Editing a nanobody against a DUF5662 family protein

Target, a DUF5662 family protein from Fictibacillus: MPAYGKYLLYIFEHKLNVFIECWKLGLYVQAFTHDLSKLHPAEFFTYAKKFYSDEKPSEVEWQYAWLHHQHHNKHHWNYWVVDQLKREAVPIPRKFILEMICDYKSISRR

Starting nanobody, numbered sequentially along the chain: EVQLVESGGGVVQPGGSLRLSCVASRITVGTGGMAWYRQTPGNQRDWLATIIIGDIKFYADSVKGRFTVSRDNAKNTVYLQMNSLRPEDTALYYCRDYRYDYWGQGTLVTVSS

Predicted complex (target, then binder):
Amino acid sequence: MPAYGKYLLYIFEHKLNVFIECWKLGLYVQAFTHDLSKLHPAEFFTYAKKFYSDEKPSEVEWQYAWLHHQHHNKHHWNYWVVDQLKREAVPIPRKFILEMICDYKSISRR
Amino acid sequence: EVQLVESGGGVVQPGGSLRLSCVASRITVGTGGMAWYRQTPGNQRDWLATIIIGDIKFYADSVKGRFTVSRDNAKNTVYLQMNSLRPEDTALYYCRDYRYDYWGQGTLVTVSS
Repeated sequence: MPAYGKYLLYIFEHKLNVFIECWKLGLYVQAFTHDLSKLHPAEFFTYAKKFYSDEKPSEVEWQYAWLHHQHHNKHHWNYWVVDQLKREAVPIPRKFILEMICDYKSISRR
Repeated sequence: EVQLVESGGGVVQPGGSLRLSCVASRITVGTGGMAWYRQTPGNQRDWLATIIIGDIKFYADSVKGRFTVSRDNAKNTVYLQMNSLRPEDTALYYCRDYRYDYWGQGTLVTVSS
């Protein structure tokens, strides 16, 4: 079961890094709430297997976890897309654009 | 397997320009988010620019106005146009796919005065 422990450690490290970036921009609520859905069973077990296990999830299992994450997190651009054929997002509120940027910056710390 | 292959790096004088390319295989650049990062020795990788669906673009403050990210869906390629280069832009430049978190091998840019 080291995959679940490794993924949990990643979640805390990622959330801490994003917390730092969000705090610098005054996004105090989002500093705490960023990516909490990763702890939800619909995402946690599948993501842990995807990235930290030799036994990978099926494509369908991965797609369900990915969709859950995208639809539950306003800092992902897919949350704001109504019609995929137009390849357009509705206007994204500034605080979620800033959270996206914090997310991009925190990954660079790896 | 997904591969991202960067090219276009080289040596330029300060004030010069370069265009980096990132060719993707086994993923489609037009439907996902793609990004450019750079890394100097002894430092973490720095985020530079991101392009997402609808050609919405984001830039780090350090490169805004000098760098432009773009893509060509027909060639499955993402570009970074770098203008007004400075010695502090010397780094290994990486492209990244957000959906599957793949990275390229990097292409070296040296800005030498």

Nothing was measured at the bench, and all structures and effects on binding are a model's predictions.

Mutant 1. For binding to the target, R99Y was predicted to be beneficial. In the binder's CDR3, Arg99 had rested against the target's helical Trp66. Tyr99 kept that contact, reached Trp62 and hydrogen-bonded to Glu59. Tyrosine probably suited the site because it offers both a flat ring for the tryptophans and a hydroxyl for the carboxylate. In CDR2, Ile56 picked up the target's Trp77, while Phe58 let go of the target's Ile97. This became the best design so far.

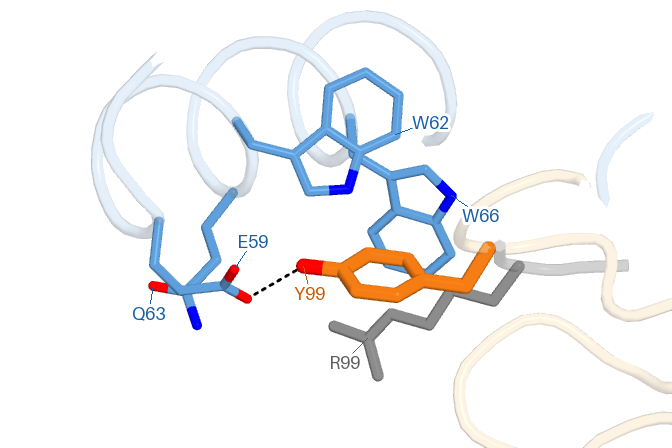
R99Y beside the target's Glu59, Trp62, Gln63 and Trp66, with the old side chain in gray, the new one in orange and target residues in blue. In every panel, a dashed line is a polar contact in that particular model; the text follows the consensus of the predictions, so the two can differ.

Mutant 2. With G32F and I52F swapped in, the nanobody was expected to end up a far weaker binder. Gly32 in CDR1 had only grazed the target's Trp66, and Ile52 in CDR2 had leaned on its Trp77. The mutant could not be placed reliably, so there were no new contacts to read. One or both rings may have been too bulky, but the pair could not show which. Neither edit was kept.

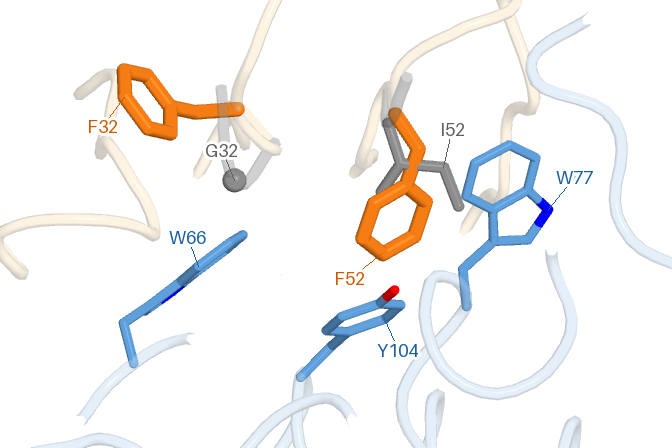
G32F and I52F overlaid on the earlier design's pose, with the target's Trp66, Trp77 and Tyr104.

Mutant 3. K57T made predicted binding about the same. Neither lysine nor threonine at this CDR2 position touched the target consistently, which would explain the indifference. The binder's Phe58 regained the target's Ile97, and the binder's Arg71 came near the like-charged Arg87 of the target, to no clear net effect. The best design so far kept Lys57.

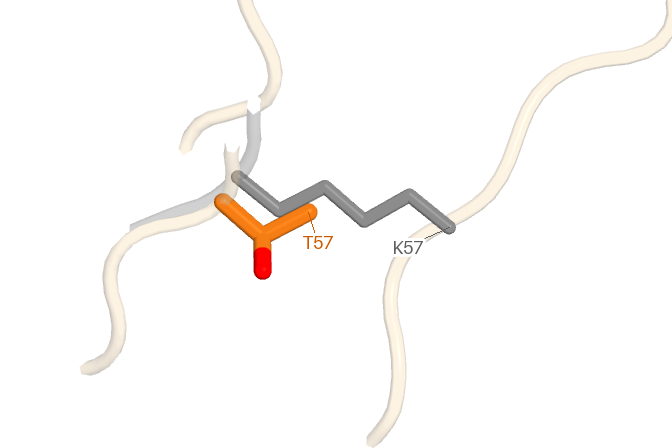
K57T, with no target residue near enough to be drawn.

Mutant 4. For G54Y with K57T, the prediction was binding greatly weakened relative to the best design so far. Gly54 in CDR2 had just brushed Arg87 in a target loop. Tyr54 instead met the target's helical Ile97, with the nanobody sitting in a different pose, and position 57 still made no lasting contact. Since K57T alone had been neutral, the tyrosine may have been hard to accommodate in this version of the loop. Both edits were dropped.

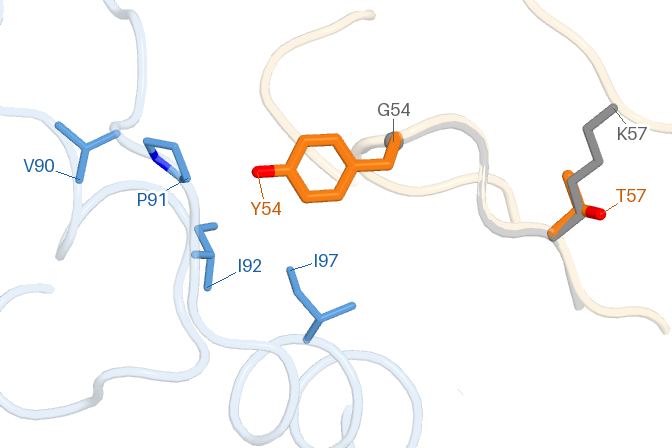
G54Y and K57T, with the old binder overlaid on the new pose near the target's Val90, Pro91, Ile92 and Ile97.

Mutant 5. Carrying I53Y and Y99L, the binder formed a modelled interaction much weaker than that of the best design so far. Ile53 in CDR2 had touched the target's Trp77 and Arg87, and Tyr99 had engaged its Glu59, Trp62 and Trp66. No dependable arrangement emerged for the mutant. Leucine cannot make the hydrogen bond that Tyr99 made, but with both loops altered, the loss could not be assigned to either edit. The pair was discarded.

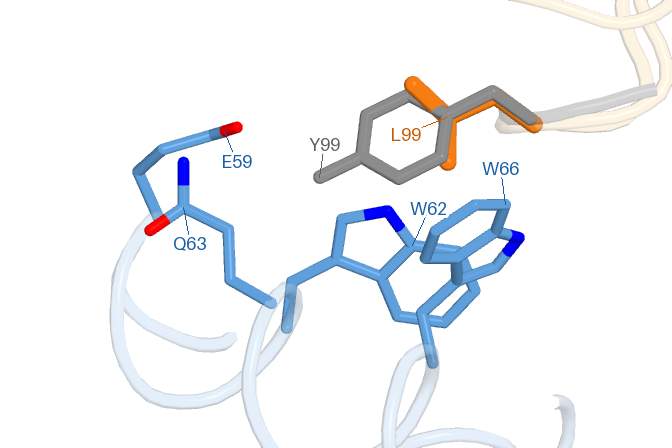
Y99L overlaid on the earlier design's pose, with the target's Glu59, Trp62, Gln63 and Trp66.

Mutant 6. The combination of G54Y and D55G was predicted to benefit binding. Where Gly54 had hardly reached the target's Arg87, Tyr54 lay against Trp77, Arg87 and Glu88, although the binder's Ile53 gave up its own contact with Arg87. A tyrosine ring can cover both an indole and the long stems of charged side chains. Position 55 made no consistent contact as aspartate or glycine. Given that G54Y had fared badly with Asp55 present in mutant 4, a flexible glycine may have let the loop seat the ring, though neither edit was tested alone. Both joined Tyr99 in the best design so far.

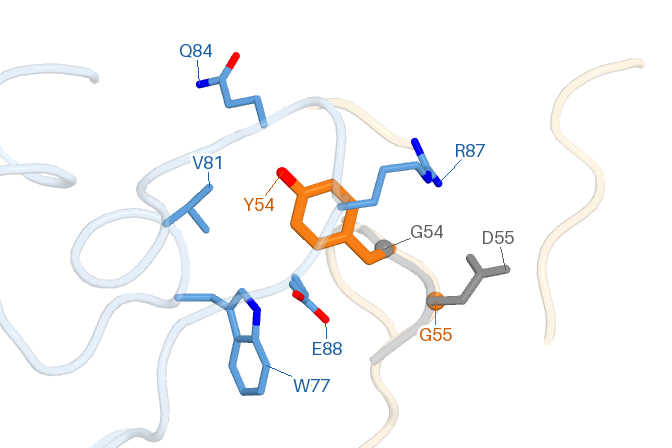
G54Y and D55G with the target's Trp77, Val81, Gln84, Arg87 and Glu88.

Mutant 7. Swapping in T50L and I53L left a far weaker predicted binder. In CDR2, Thr50 had sat against the target's helical Tyr104 and Ile53 against its Trp77, and the mutant had no trustworthy placement. Both edits replaced a side chain that branches right next to the backbone with one that branches farther out, which could have disturbed the loop or its fit. Their effects could not be separated, and neither was retained.

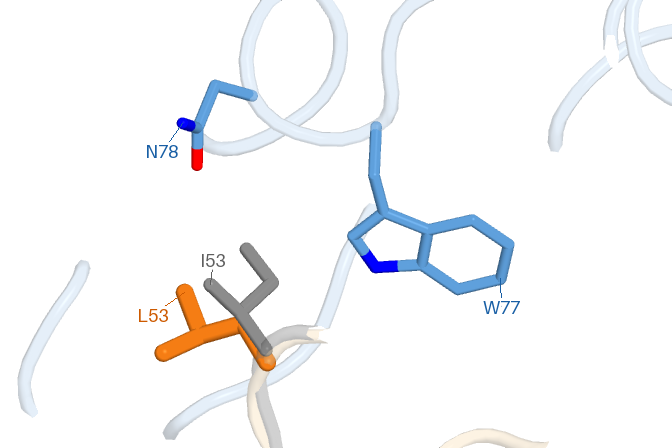
I53L overlaid on the earlier design's pose, with the target's Trp77 and Asn78.

Mutant 8. Y99L on its own made predicted binding weaker. Leu99 still touched the target's Trp66 but lost the Trp62 contact and the Glu59 hydrogen bond that tyrosine had provided. The binder's Tyr100 also lost its hydrogen bond to Glu59, and Tyr54 slipped off the target's Glu88. A hydrophobic side chain was apparently not enough here without the reach and polar tip of tyrosine. Tyr99 stayed.

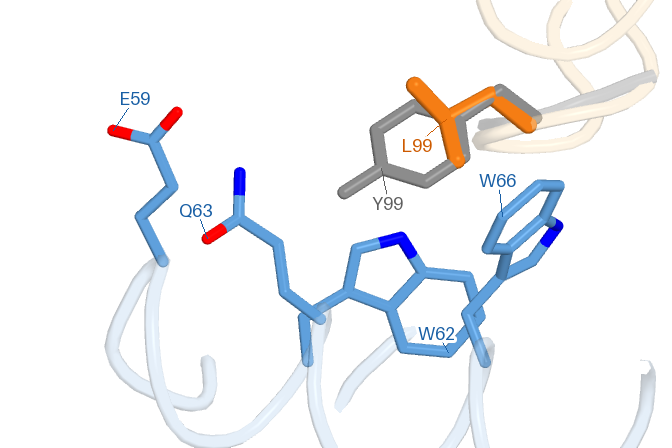
Y99L with the target's Glu59, Trp62, Gln63 and Trp66.

Mutant 9. For Y54L with Y99L, computed binding fell far below that of the best design so far. The binder's Tyr54 had covered the target's Trp77, Arg87 and Glu88, and Tyr99 had held its Glu59, Trp62 and Trp66. With two leucines, the complex could not be modelled with confidence. The drop exceeded that for Y99L alone, suggesting that the ring at 54 contributed too. Both tyrosines were kept.

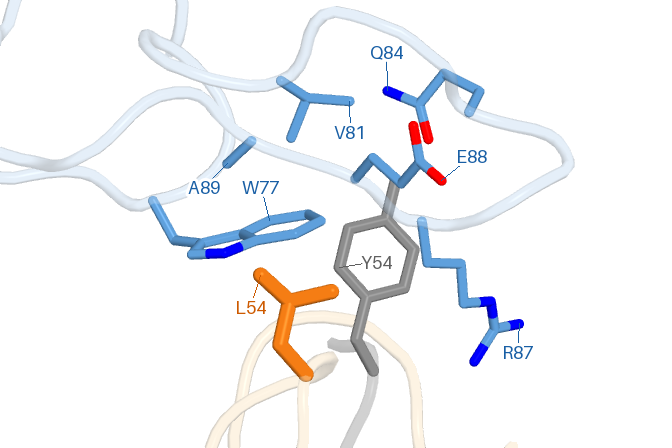
Y54L with the target's Trp77, Val81, Gln84, Arg87, Glu88 and Ala89.

Mutant 10. Carrying Y99F and D101E, the binder was expected to interact more weakly than the best design so far. Phe99 preserved the contacts with the target's Trp62 and Trp66 but had no hydroxyl for Glu59. Glu101 in CDR3 touched the target's Phe51, as Asp101 had, and the binder's Arg96 and Tyr98 gained contact with the target's Ile107. The missing hydrogen bond was a plausible cause, although the longer acid at 101 may have shared the blame. Neither edit went forward.

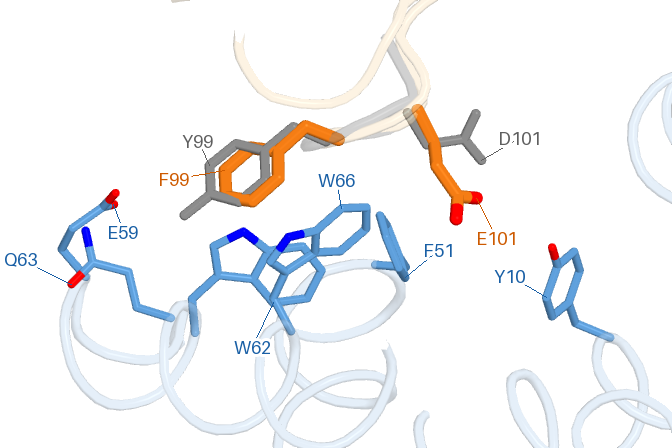
Y99F and D101E with the target's Tyr10, Phe51, Glu59, Trp62, Gln63 and Trp66.

Mutant 11. Y100L was predicted to be highly detrimental to binding. Tyr100 in CDR3 had lain against the target's Lys50 and Trp62 while hydrogen-bonding to Glu59. Leu100 did none of this and touched the target's Trp66 instead, with the nanobody in a different pose. This single edit suggested that the ring and hydroxyl at 100 helped fix the binder's orientation, and Tyr100 was retained.

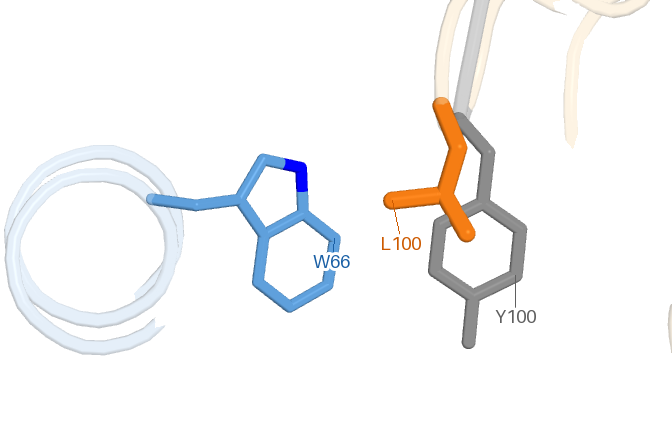
Y100L, with the old binder overlaid on the new pose beside the target's Trp66.

Mutant 12. With Y54N and I56L, the nanobody ended up a weaker binder in the prediction. Asn54 kept the target's Trp77 but no longer reached Arg87 or Glu88, while Leu56 touched Trp77 as Ile56 had. The binder's Phe58 lost Trp77, and Tyr100 gained a nonpolar contact with the target's Glu59. The small amide probably covered too little of the target loop, though the reshaped side chain at 56 could also have mattered. Both edits were set aside.

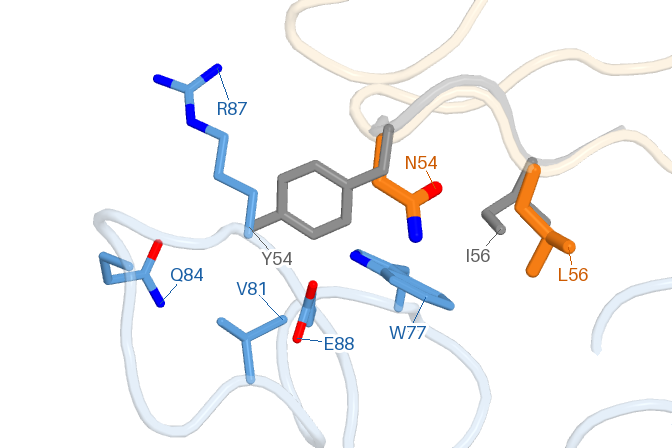
Y54N and I56L with the target's Trp77, Val81, Gln84, Arg87 and Glu88.

Mutant 13. I56G and Y100E together made modelled binding much weaker, and the mutant's position on the target was uncertain. Glycine removed the side chain that had touched the target's Trp77. Glutamate replaced a ring that had engaged the target's Lys50, Trp62 and Glu59, and in the old pose it would have brought a negative charge close to Glu59. Either change could have been costly, and neither was adopted.

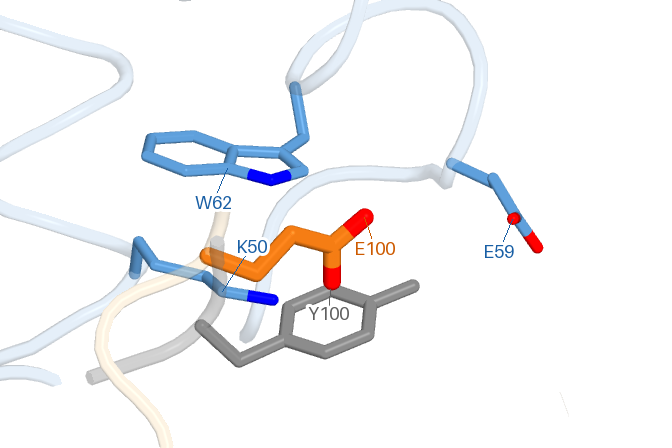
Y100E with the target's Lys50, Glu59 and Trp62.

Mutant 14. For I52L, the computed result was binding sharply weakened relative to the best design so far. Ile52 had rested on the target's Trp77, and with Leu52 no credible pose was found. The two residues match in size and are both hydrophobic, so shape was the likely issue, either against Trp77 or within CDR2 itself. That reading also fitted the phenylalanine tried here in mutant 2. Ile52 stayed.

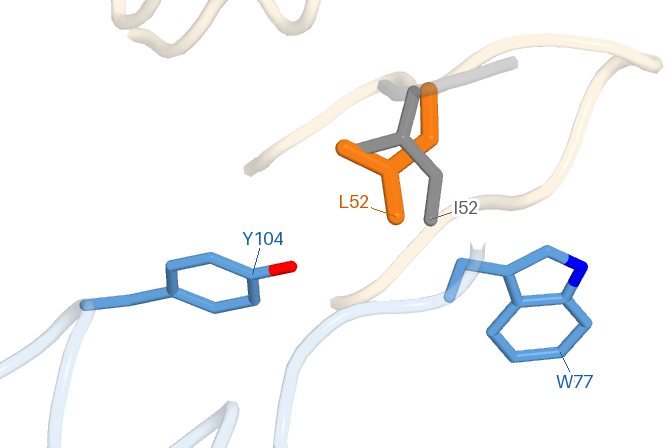
I52L overlaid on the earlier design's pose, with the target's Trp77 and Tyr104.

Mutant 15. Carrying F58L and D101E, the binder formed a predicted interaction far weaker than that of the best design so far. Phe58 in CDR2 had bridged the target's Trp77, Ile101 and Tyr104, and the binder's Asp101 had touched the target's Phe51. The mutant could not be positioned with any certainty. Glu101 had preserved its contact in mutant 10, which cast suspicion on the lost ring at 58 without isolating it. Both edits were dropped.

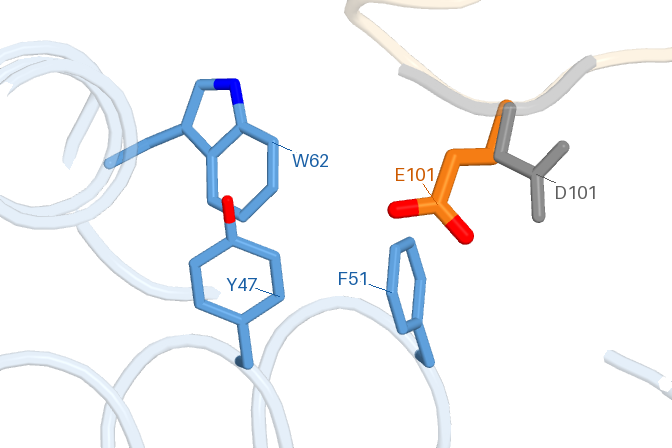
D101E overlaid on the earlier design's pose, with the target's Tyr47, Phe51 and Trp62.

Mutant 16. Y54I with Y99G was predicted to be very detrimental to binding. Ile54 kept the target's Trp77 and Arg87 but lost Glu88. Gly99 only skimmed the target's Trp62 and Trp66 and had no side chain to bond with Glu59. Elsewhere, the binder's Ile56 left Trp77, Tyr100 lost its hydrogen bond to Glu59, and Asp101 left the target's Phe51. Removing both rings seemed to loosen both loops, in shares that could not be told apart. Neither edit was kept.

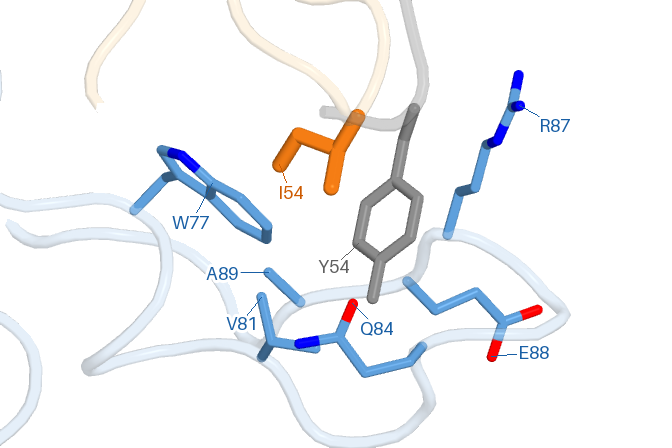
Y54I with the target's Trp77, Val81, Gln84, Arg87, Glu88 and Ala89.

The best design overall was mutant 6, carrying G54Y, D55G and R99Y. It was predicted to bind far better than the starting nanobody, with moderate confidence in the modelled interface.

Final sequence: EVQLVESGGGVVQPGGSLRLSCVASRITVGTGGMAWYRQTPGNQRDWLATIIIYGIKFYADSVKGRFTVSRDNAKNTVYLQMNSLRPEDTALYYCRDYYYDYWGQGTLVTVSS

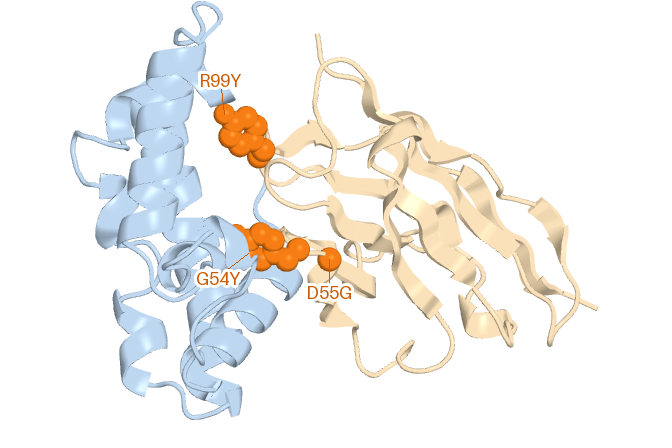
The whole final complex, with the target in pale blue, the binder in pale orange and the side chains that differ from the start as orange spheres.

Against this target, the predictions favored covering exposed aromatic residues with rings and closely fitting hydrophobic side chains. In CDR3, they favored tyrosines at both 99 and 100, with rings against the target's Trp62, Trp66 and Lys50 and hydrogen bonds to its Glu59. In CDR2, the binder's Ile52, Ile53, Tyr54, Ile56 and Phe58 gathered around the target's Trp77. Tyrosine at 54 extended that contact to the target's Arg87 and Glu88, but was favored only alongside Gly55.

The binder's Trp47, Thr50, Phe58 and Tyr98 met the target's helix around Tyr104, whose backbone took a hydrogen bond from the binder's Tyr37. Framework residues Tyr37, Trp47 and Trp103 were never varied, so their importance rested on contacts alone. The predictions argued against leucine at 52, 99 or 100 and, less directly because those edits came in pairs, against smaller residues at 54 or 58, added bulk at 32, and reshaping 50 or 53. Position 57, which made no lasting contact, accepted threonine with no predicted gain or loss.